The target was a PRC-barrel domain containing protein from Microbacterium.

Target sequence: MNARTGAATAPSLVALGMDRWRVLDGAGVVIGVVDALLRPEGTCYRARRYRWSSRSFVDVGEFWRRDDAVAVLRRG

Starting antibody Fv, with heavy (HC) and light (LC) chains each numbered sequentially: VH: EVQLVQSGAEVKKPGSSVKVSCKASGGTISDHLISWVRQAPGQGLEWMGGIIPVLGVINYAQKFQGRVTITADESTSTAYMELSSLRSEDTAVYYCARESLVTDTAPIWGQGTLVTVSS VL: NFMLTQPHSVSESPGKTVTISCTRSSGSISESHVYWYQQRPGSAPTTVIYRNSKRASGVPDRFSGSIDSSSNSASLTISGLKTEDEADYYCQSHEPSTGVSVFGGGTKLTVL

The predicted pose of the binder on its target:
């Protein structure tokens, strides 16, 4: 895979309508979901990671910027 | 209250395919794990595969890899399981089950769909 | 893949307690969740225990689930047995990394 320059071209997000995105890692594997949530203070973005072990989403946090929600899912 | 309503019984010839539906009446399937399980006459439960529609993630039991296709239609809250190249050994009741990935609730089961494979 | 081994049958008198075991052949029982299903003759399965030890809605508190990491097993315990508890019972677990799932072979409970 040392010639894997193509792995960097996979999209990081796949839109699921207007307010939800699948988040993909560099290999194109789905690693979580980001939702846009309307709060009194404005729109925030909830990051959730799926874990097969528990068969559940783990809420990783809420962020004011979508890019921050995506970044936390991709870092770990 | 959410119920899983499955399509009706089918009689199939060997070599054909069957597609069973599973509708989440009164609910959704997006943030859920939908599993397909079969039970041959007098036998135990056998896992076939599952889908998480919001993730687009599908997995299959190795035994069925290449013959089973699991899909979902979130707009109708319906999951599908298609089994191809049917043999008499595929005669079974086919169940779907749904587990929430976001709430702490037990999986619920559909009523089952009898598929009979005979010449 | 792993297997889940259950006794083929168990029986006990009304009012007594039974425990149905579910032993995992490889990998740790504690790294994923165990589920227990009840199936009465001619009926679809229903969930009695999910996520190791949680009772499904409407399931009496005389049903309990537990995990024993040292024996790599799960147990369904039914106290105060009633004739209505007579059914087949299946455990289920999965691979923690892939979600590939396995059922136990099932246990026929007879209440005599």
């Amino acid at each position: 895979m040392n010639a894997r320059t193509g792995a960097a071209t996979a999209p990081s997000l796949v839109a699921l309508g207007m307010d939800r995105w699948r988040v993909l890692d560099g290999a194109g594997v789905v690693i979580g979901v980001v939702d846009a949530l309307l709060r009194p203070e404005g729109t925030c973005y909830r990051a959730r990671r799926y874990r097969w072990s528990s068969r559940s989403f783990v809420d990783v946090g809420e962020f004011w910027r979508r890019d921050d929600a995506v970044a936390v899912l991709r870092r770990g | 209250e959410v119920q899983l309503v499955q399509s009706g019984a089918e009689v199939k010839k060997p070599g054909s395919s069957v597609k069973v539906s599973c509708k989440a009446s009164g609910g959704t399937i997006s943030d859920h794990l939908i599993s397909w399980v079969r039970q041959a006459p007098g036998q135990g439960l056998e896992w076939m595969g599952g889908i998480i529609p919001v993730l687009g993630v599908i997995n299959y039991a190795q035994k069925f890899q290449g013959r089973v296709t699991i899909t979902a239609d979130e707009s109708t809250s319906t999951a599908y399981m298609e089994l191809s190249s049917l043999r008499s050994e595929d005669t079974a009741v086919y169940y779907c089950a749904r587990e929430s990935l976001v709430t702490d609730t037990a999986p619920i089961w559909g009523q089952g769909t009898l598929v009979t494979v005979s010449s | 893949n792993f297997m889940l081994t259950q006794p083929h049958s168990v029986s006990e008198s009304p009012g007594k307690t039974v425990t149905i075991s579910c032993t995992r052949s490889s990998g740790s029982i504690s790294e994923s969740h165990v589920y227990w299903y009840q199936q009465r003759p001619g009926s679809a399965p229903t969930t009695v225990i999910y996520r190791n030890s949680k009772r499904a809605s409407g399931v009496p508190d005389r049903f309990s689930g537990s995990i024993d990491s040292s024996s790599n097993s799960a147990s369904l315990t039914i106290s105060g047995l009633k004739t209505e508890d007579e059914a087949d019972y299946y455990c289920q677990s999965h691979e923690p990394s892939t979600g590939v799932s396995v059922f136990g072979g099932g246990t026929k409970l007879t209440v005599l």

All structures and binding outcomes described here were computed, not measured.

Trial 1 introduced LC Gly99Phe, and predicted affinity was lower than for the starting design, which remained the reference. The glycine, in CDR-L3, had only grazed target Trp52. The variant could not be placed reliably on the target, so its contacts offered no explanation, although an aromatic ring may have been too bulky here.

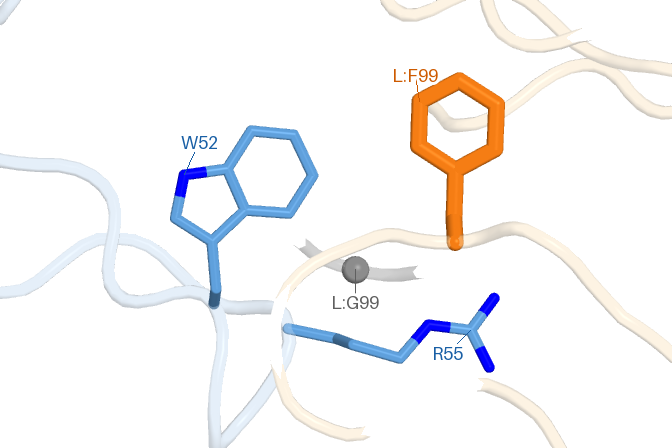
LC Gly99Phe is shown with the old residue in gray, the new one in orange, and target Trp52 and Arg55 in blue. Each close-up shows one of several predicted models, with close polar atoms joined by dashes; the discussion ignores those that don't recur across predictions.

In trial 2, HC Asn59Tyr with LC Arg51Gln was predicted to be detrimental to binding. HC Asn59 in CDR-H2 had brushed target Trp52, while LC Arg51 in CDR-L2 had hydrogen-bonded to the backbone of target Arg55. No dependable binding mode emerged. The shorter glutamine may have fallen short of that backbone, but neither mutation was tested alone.

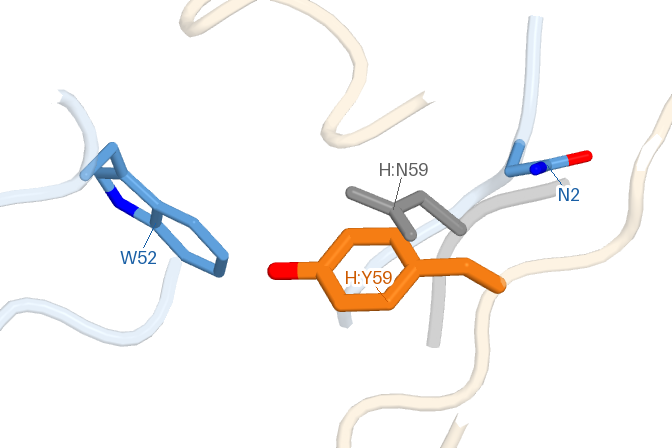
HC Asn59Tyr is shown with target Asn2 and Trp52.

Compared with the reference, the trial 3 binder carrying HC Val54Tyr and HC Asn59Gly showed little change in predicted affinity and was set aside. In CDR-H2, Tyr54 preserved the valine's packing against target Val33 and Phe57, reached target Arg20 and hydrogen-bonded to target Asp35. Its backbone bond to target Arg22 disappeared, however, as did the HC Asp31 salt bridges to target Arg20 and Arg48. HC Gly59 made no lasting contact. Gains and losses apparently cancelled.

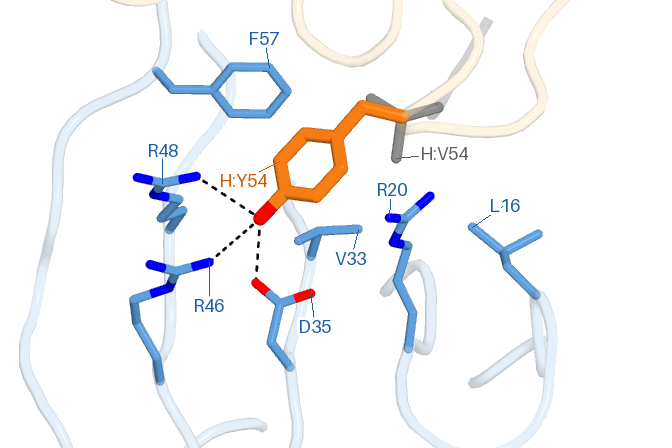
HC Val54Tyr is shown among target residues including Arg20, Val33, Asp35 and Phe57.

Checked in silico, HC Val54Ile with LC Gly99Asn looked like an upgrade in trial 4 and became the reference. Isoleucine retained the backbone bond to target Arg22 and the packing against target Val33 and Phe57. LC Asn99 lay against target Trp52, hydrogen-bonded to target Tyr50 and formed a backbone bond with target Arg55, while LC Arg51 reached the backbone of target Ser54. These additions may have outweighed losses that included the HC Asp31 bridge to target Arg20, though neither mutation could be credited separately.

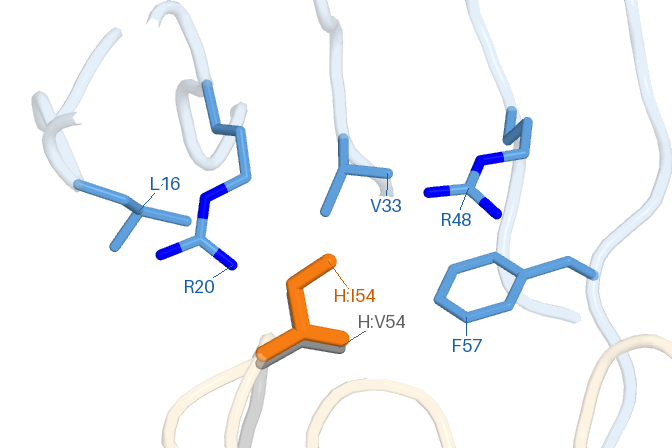
HC Val54Ile is shown with target Leu16, Arg20, Val33, Arg48 and Phe57.

With HC Gly56Tyr and HC Val57Gln in trial 5, the modelled binder held the target less firmly. In CDR-H2, tyrosine turned a faint contact with target Arg22 into packing and a hydrogen bond, and also met target Val30. Glutamine, like valine, rested against target Trp52. Yet HC Ser30, HC Leu55 and LC Asn99 lost hydrogen bonds, suggesting that the new contacts displaced established ones.

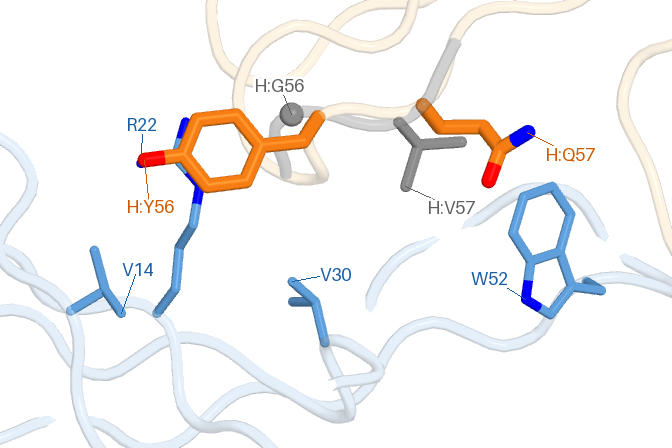
HC Gly56Tyr and Val57Gln are shown with target Val14, Arg22, Val30 and Trp52.

Trial 6 combined HC Val57Thr with LC Pro96Gly, and computed affinity was lower than the reference's. Threonine still met target Trp52, and glycine kept the proline's main-chain hydrogen bond to target Ser53, so the contacts did not explain the decline. A more polar CDR-H2 or a floppier CDR-L3 could have contributed.

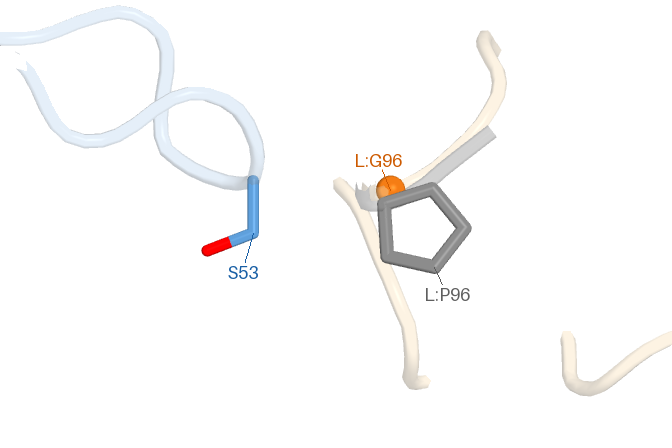
LC Pro96Gly is shown beside target Ser53.

In trial 7, HC Val57Ile with HC Asp104Thr was predicted to benefit binding, and both were carried forward. Whereas valine had packed only against target Trp52, the longer isoleucine also reached target Val30 and Tyr50. This wider hydrophobic contact plausibly helped, even though HC Leu101 lost its packing against target Tyr50 and Arg55. HC position 104, in CDR-H3, made no persistent contact before or after, but an indirect contribution remained possible.

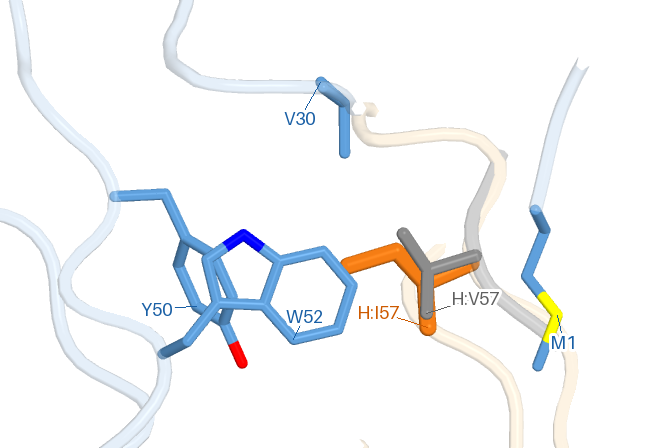
HC Val57Ile is shown with target Met1, Val30, Tyr50 and Trp52.

Relative to this reference, the trial 8 binder carrying LC Pro96Leu and LC Ser101Tyr showed a large loss of predicted affinity. Leucine packed against target Trp52 and Ser53 but gave up the main-chain bond to the latter. Tyrosine packed against and hydrogen-bonded to target Arg55, which serine had scarcely reached. Meanwhile, HC Leu33 lost target Arg55 and HC Ile57 lost target Val30 and Tyr50, as if a bulkier CDR-L3 had shifted the target away from them.

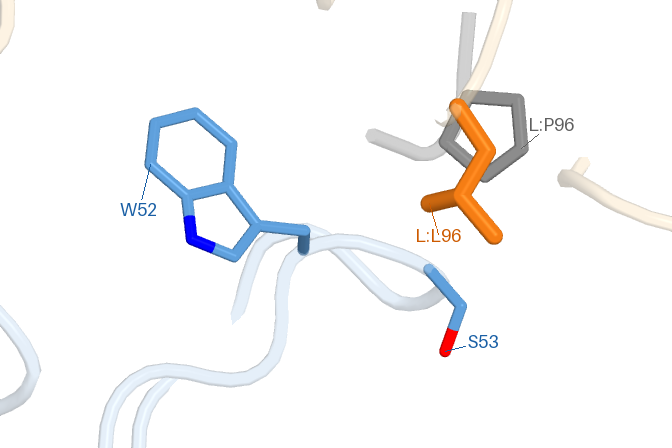
LC Pro96Leu is shown with target Trp52 and Ser53.

Evaluated computationally in trial 9, HC Leu101Asn looked like a downgrade. This CDR-H3 residue kept its main-chain hydrogen bond with target Phe57 but no longer packed against it, and HC Ile57 separated from target Val30 and Tyr50. A polar amide was probably a poor substitute for leucine beside an aromatic ring.

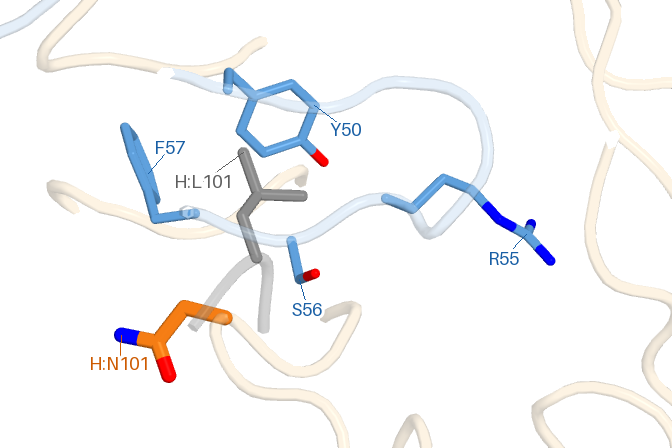
HC Leu101Asn is shown with target Tyr50, Arg55, Ser56 and Phe57.

With HC Val102Thr in trial 10, the binder was predicted to hold the target more firmly, and it became the reference. Threonine, which shares valine's branched shape, stayed against target Phe57. Neighbouring HC Leu101 regained its packing against target Arg55, while LC Pro96 ceased packing against target Ser53. The hydroxyl formed no hydrogen bond to the target, so the benefit may have come from a subtle adjustment of CDR-H3.

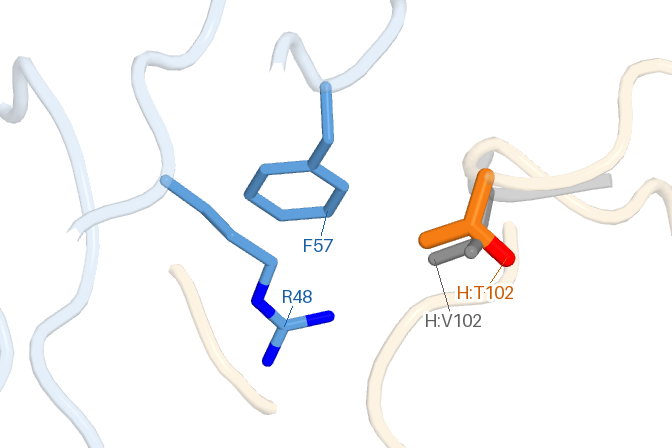
HC Val102Thr is shown with target Arg48 and Phe57.

Trial 11 paired HC Pro53Gly with LC Tyr35Lys, and predicted affinity was far lower. The proline's backbone had hydrogen-bonded to target Arg22, and the CDR-L1 tyrosine had skimmed target Arg55. No trustworthy complex was obtained. Glycine may have loosened CDR-H2, or lysine may have repelled target Arg55.

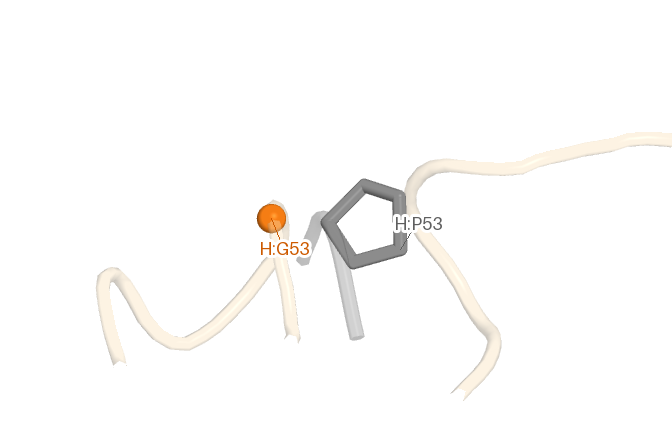
HC Pro53Gly is shown with no target residue close enough to draw.

In trial 12, HC Leu101Asp was predicted to be strongly detrimental. Leucine had packed against target Arg55 and Phe57 and bonded to the Phe57 main chain, whereas aspartate only grazed target Ser56 and Phe57. HC Ile57 again lost target Val30 and Tyr50. No salt bridge formed between the aspartate and target Arg55. Together with the asparagine result, this suggested that the site needed a hydrophobic side chain.

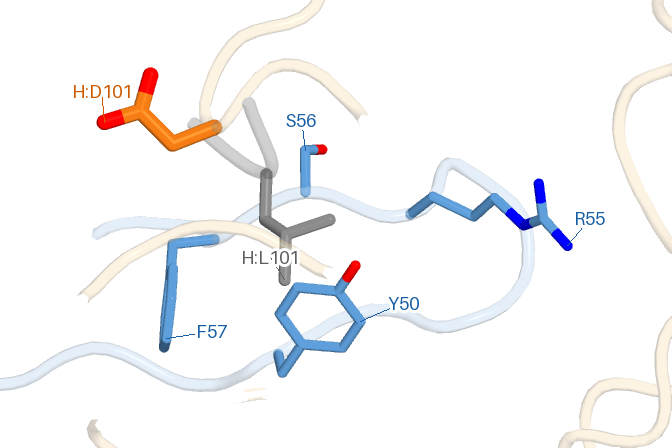
HC Leu101Asp is shown with target Tyr50, Arg55, Ser56 and Phe57.

Against the reference, the trial 13 binder carrying LC Ser97Thr and LC Asn99Leu showed essentially unchanged computed affinity and was not adopted. LC position 97 stayed at the fringe of target Trp52. LC Asn99 had by now retained only marginal contacts, and leucine packed against that tryptophan. LC Thr98 gained a backbone bond to target Arg55, perhaps offsetting losses such as the HC Glu99 salt bridge to the same arginine.

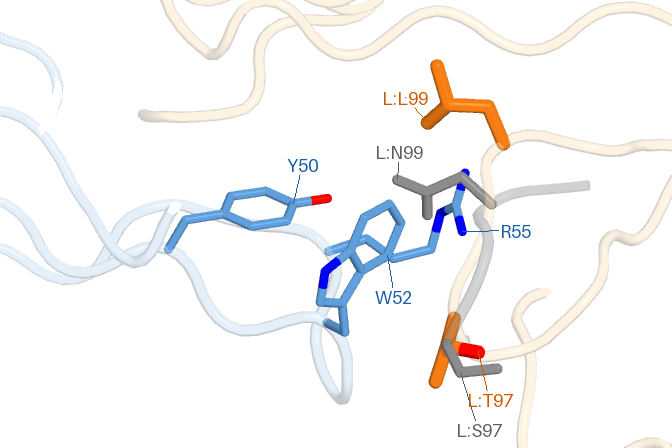
LC Asn99Leu and Ser97Thr are shown with target Tyr50, Trp52 and Arg55.

Modelled in trial 14, HC Leu55Asp with HC Ile57Phe looked like a severe downgrade. The original side chains had together covered target Val30, Tyr50, Trp52 and Phe57, and the leucine's backbone had bonded to target Arg22. The variant found no convincing position on the target. A charge on this hydrophobic surface was a likely cause, although the larger phenylalanine may also have fitted poorly.

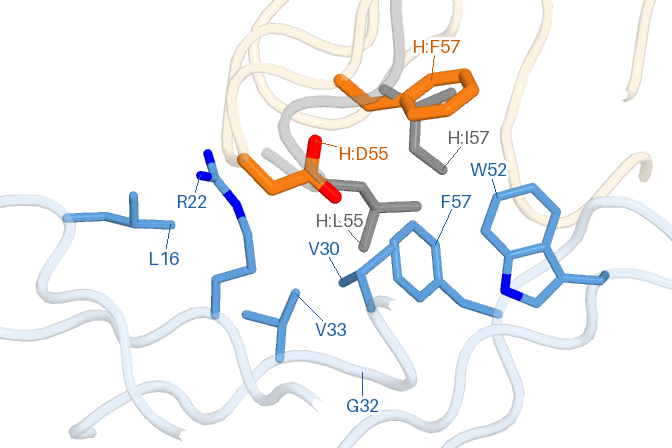
HC Leu55Asp and Ile57Phe are overlaid on the earlier design's pose, with target residues including Arg22, Val30, Trp52 and Phe57.

With LC His94Trp and LC Ser101Glu in trial 15, the binder was expected to hold the target about as firmly, and the reference stayed. In CDR-L3, tryptophan extended the histidine's packing from target Arg55 to target Ser54, and glutamate formed a salt bridge with that arginine. HC Glu99 lost its own bridge there and HC Leu101 its packing, so the arginine seemed merely to have exchanged partners.

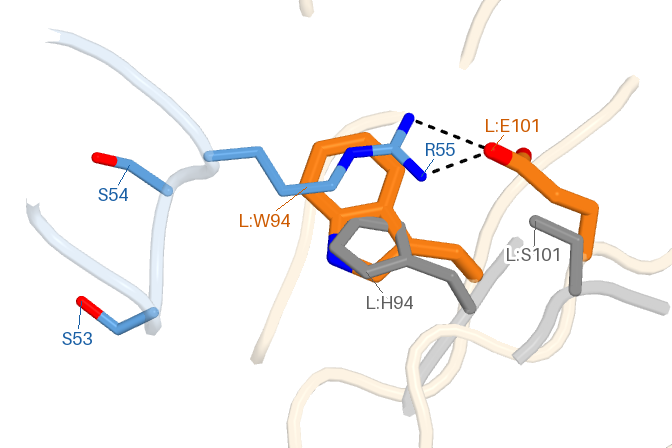
LC His94Trp and Ser101Glu are shown with target Ser53, Ser54 and Arg55.

Trial 16 introduced HC Ile52Val, and predicted affinity was similar to that of the reference, which was retained. Shortening this CDR-H2 side chain removed its packing against target Tyr50, while LC Tyr35 gained a hydrogen bond to target Arg55. Either the lost contact mattered little or the new one compensated.

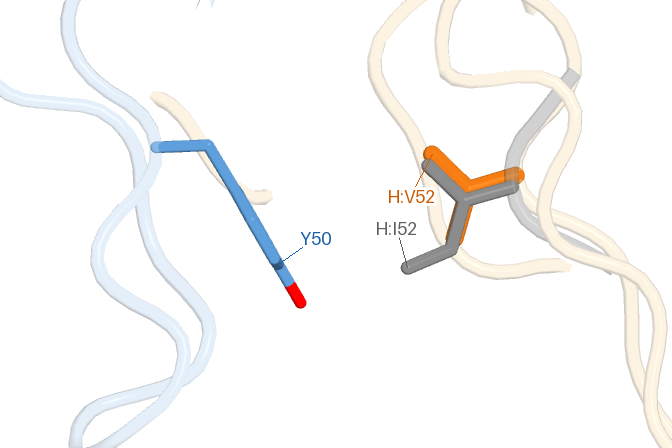
HC Ile52Val is shown beside target Tyr50.

The best design overall came from trial 10 and was predicted to bind far better than the start, with a confidently modelled interface. It carried HC Val54Ile, Val57Ile, Val102Thr and Asp104Thr, together with LC Gly99Asn.

Final sequence: VH: EVQLVQSGAEVKKPGSSVKVSCKASGGTISDHLISWVRQAPGQGLEWMGGIIPILGIINYAQKFQGRVTITADESTSTAYMELSSLRSEDTAVYYCARESLTTTTAPIWGQGTLVTVSS VL: NFMLTQPHSVSESPGKTVTISCTRSSGSISESHVYWYQQRPGSAPTTVIYRNSKRASGVPDRFSGSIDSSSNSASLTISGLKTEDEADYYCQSHEPSTNVSVFGGGTKLTVL

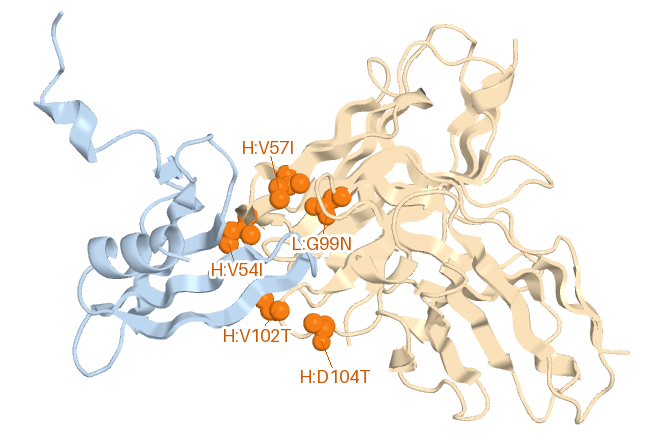
The whole final complex is shown with the target in pale blue, the binder in pale orange and the mutated side chains as orange spheres.

The predictions favored aliphatic side chains against the target's hydrophobic surface of Val30, Val33, Tyr50, Trp52 and Phe57. HC Ile54, Leu55 and Ile57 supplied much of this packing, while the CDR-H2 backbone bonded to target Arg22. Single mutations gave the clearest evidence, favoring leucine over asparagine or aspartate at HC 101, and threonine over valine at HC 102. Around this core, target Arg20, Arg48 and Arg55 paired with acidic HC Glu74, Asp31 and Glu99, respectively, and LC Arg51 held the target backbone. Another acid near target Arg55 brought no evident gain.

The predictions disfavored polar replacements for HC Leu101 and phenylalanine at LC 99, where asparagine and leucine were accommodated. Less certainly, because the mutations came in pairs, they also argued against charge at HC 55, polar side chains at HC 57, and replacing HC Pro53 or LC Pro96.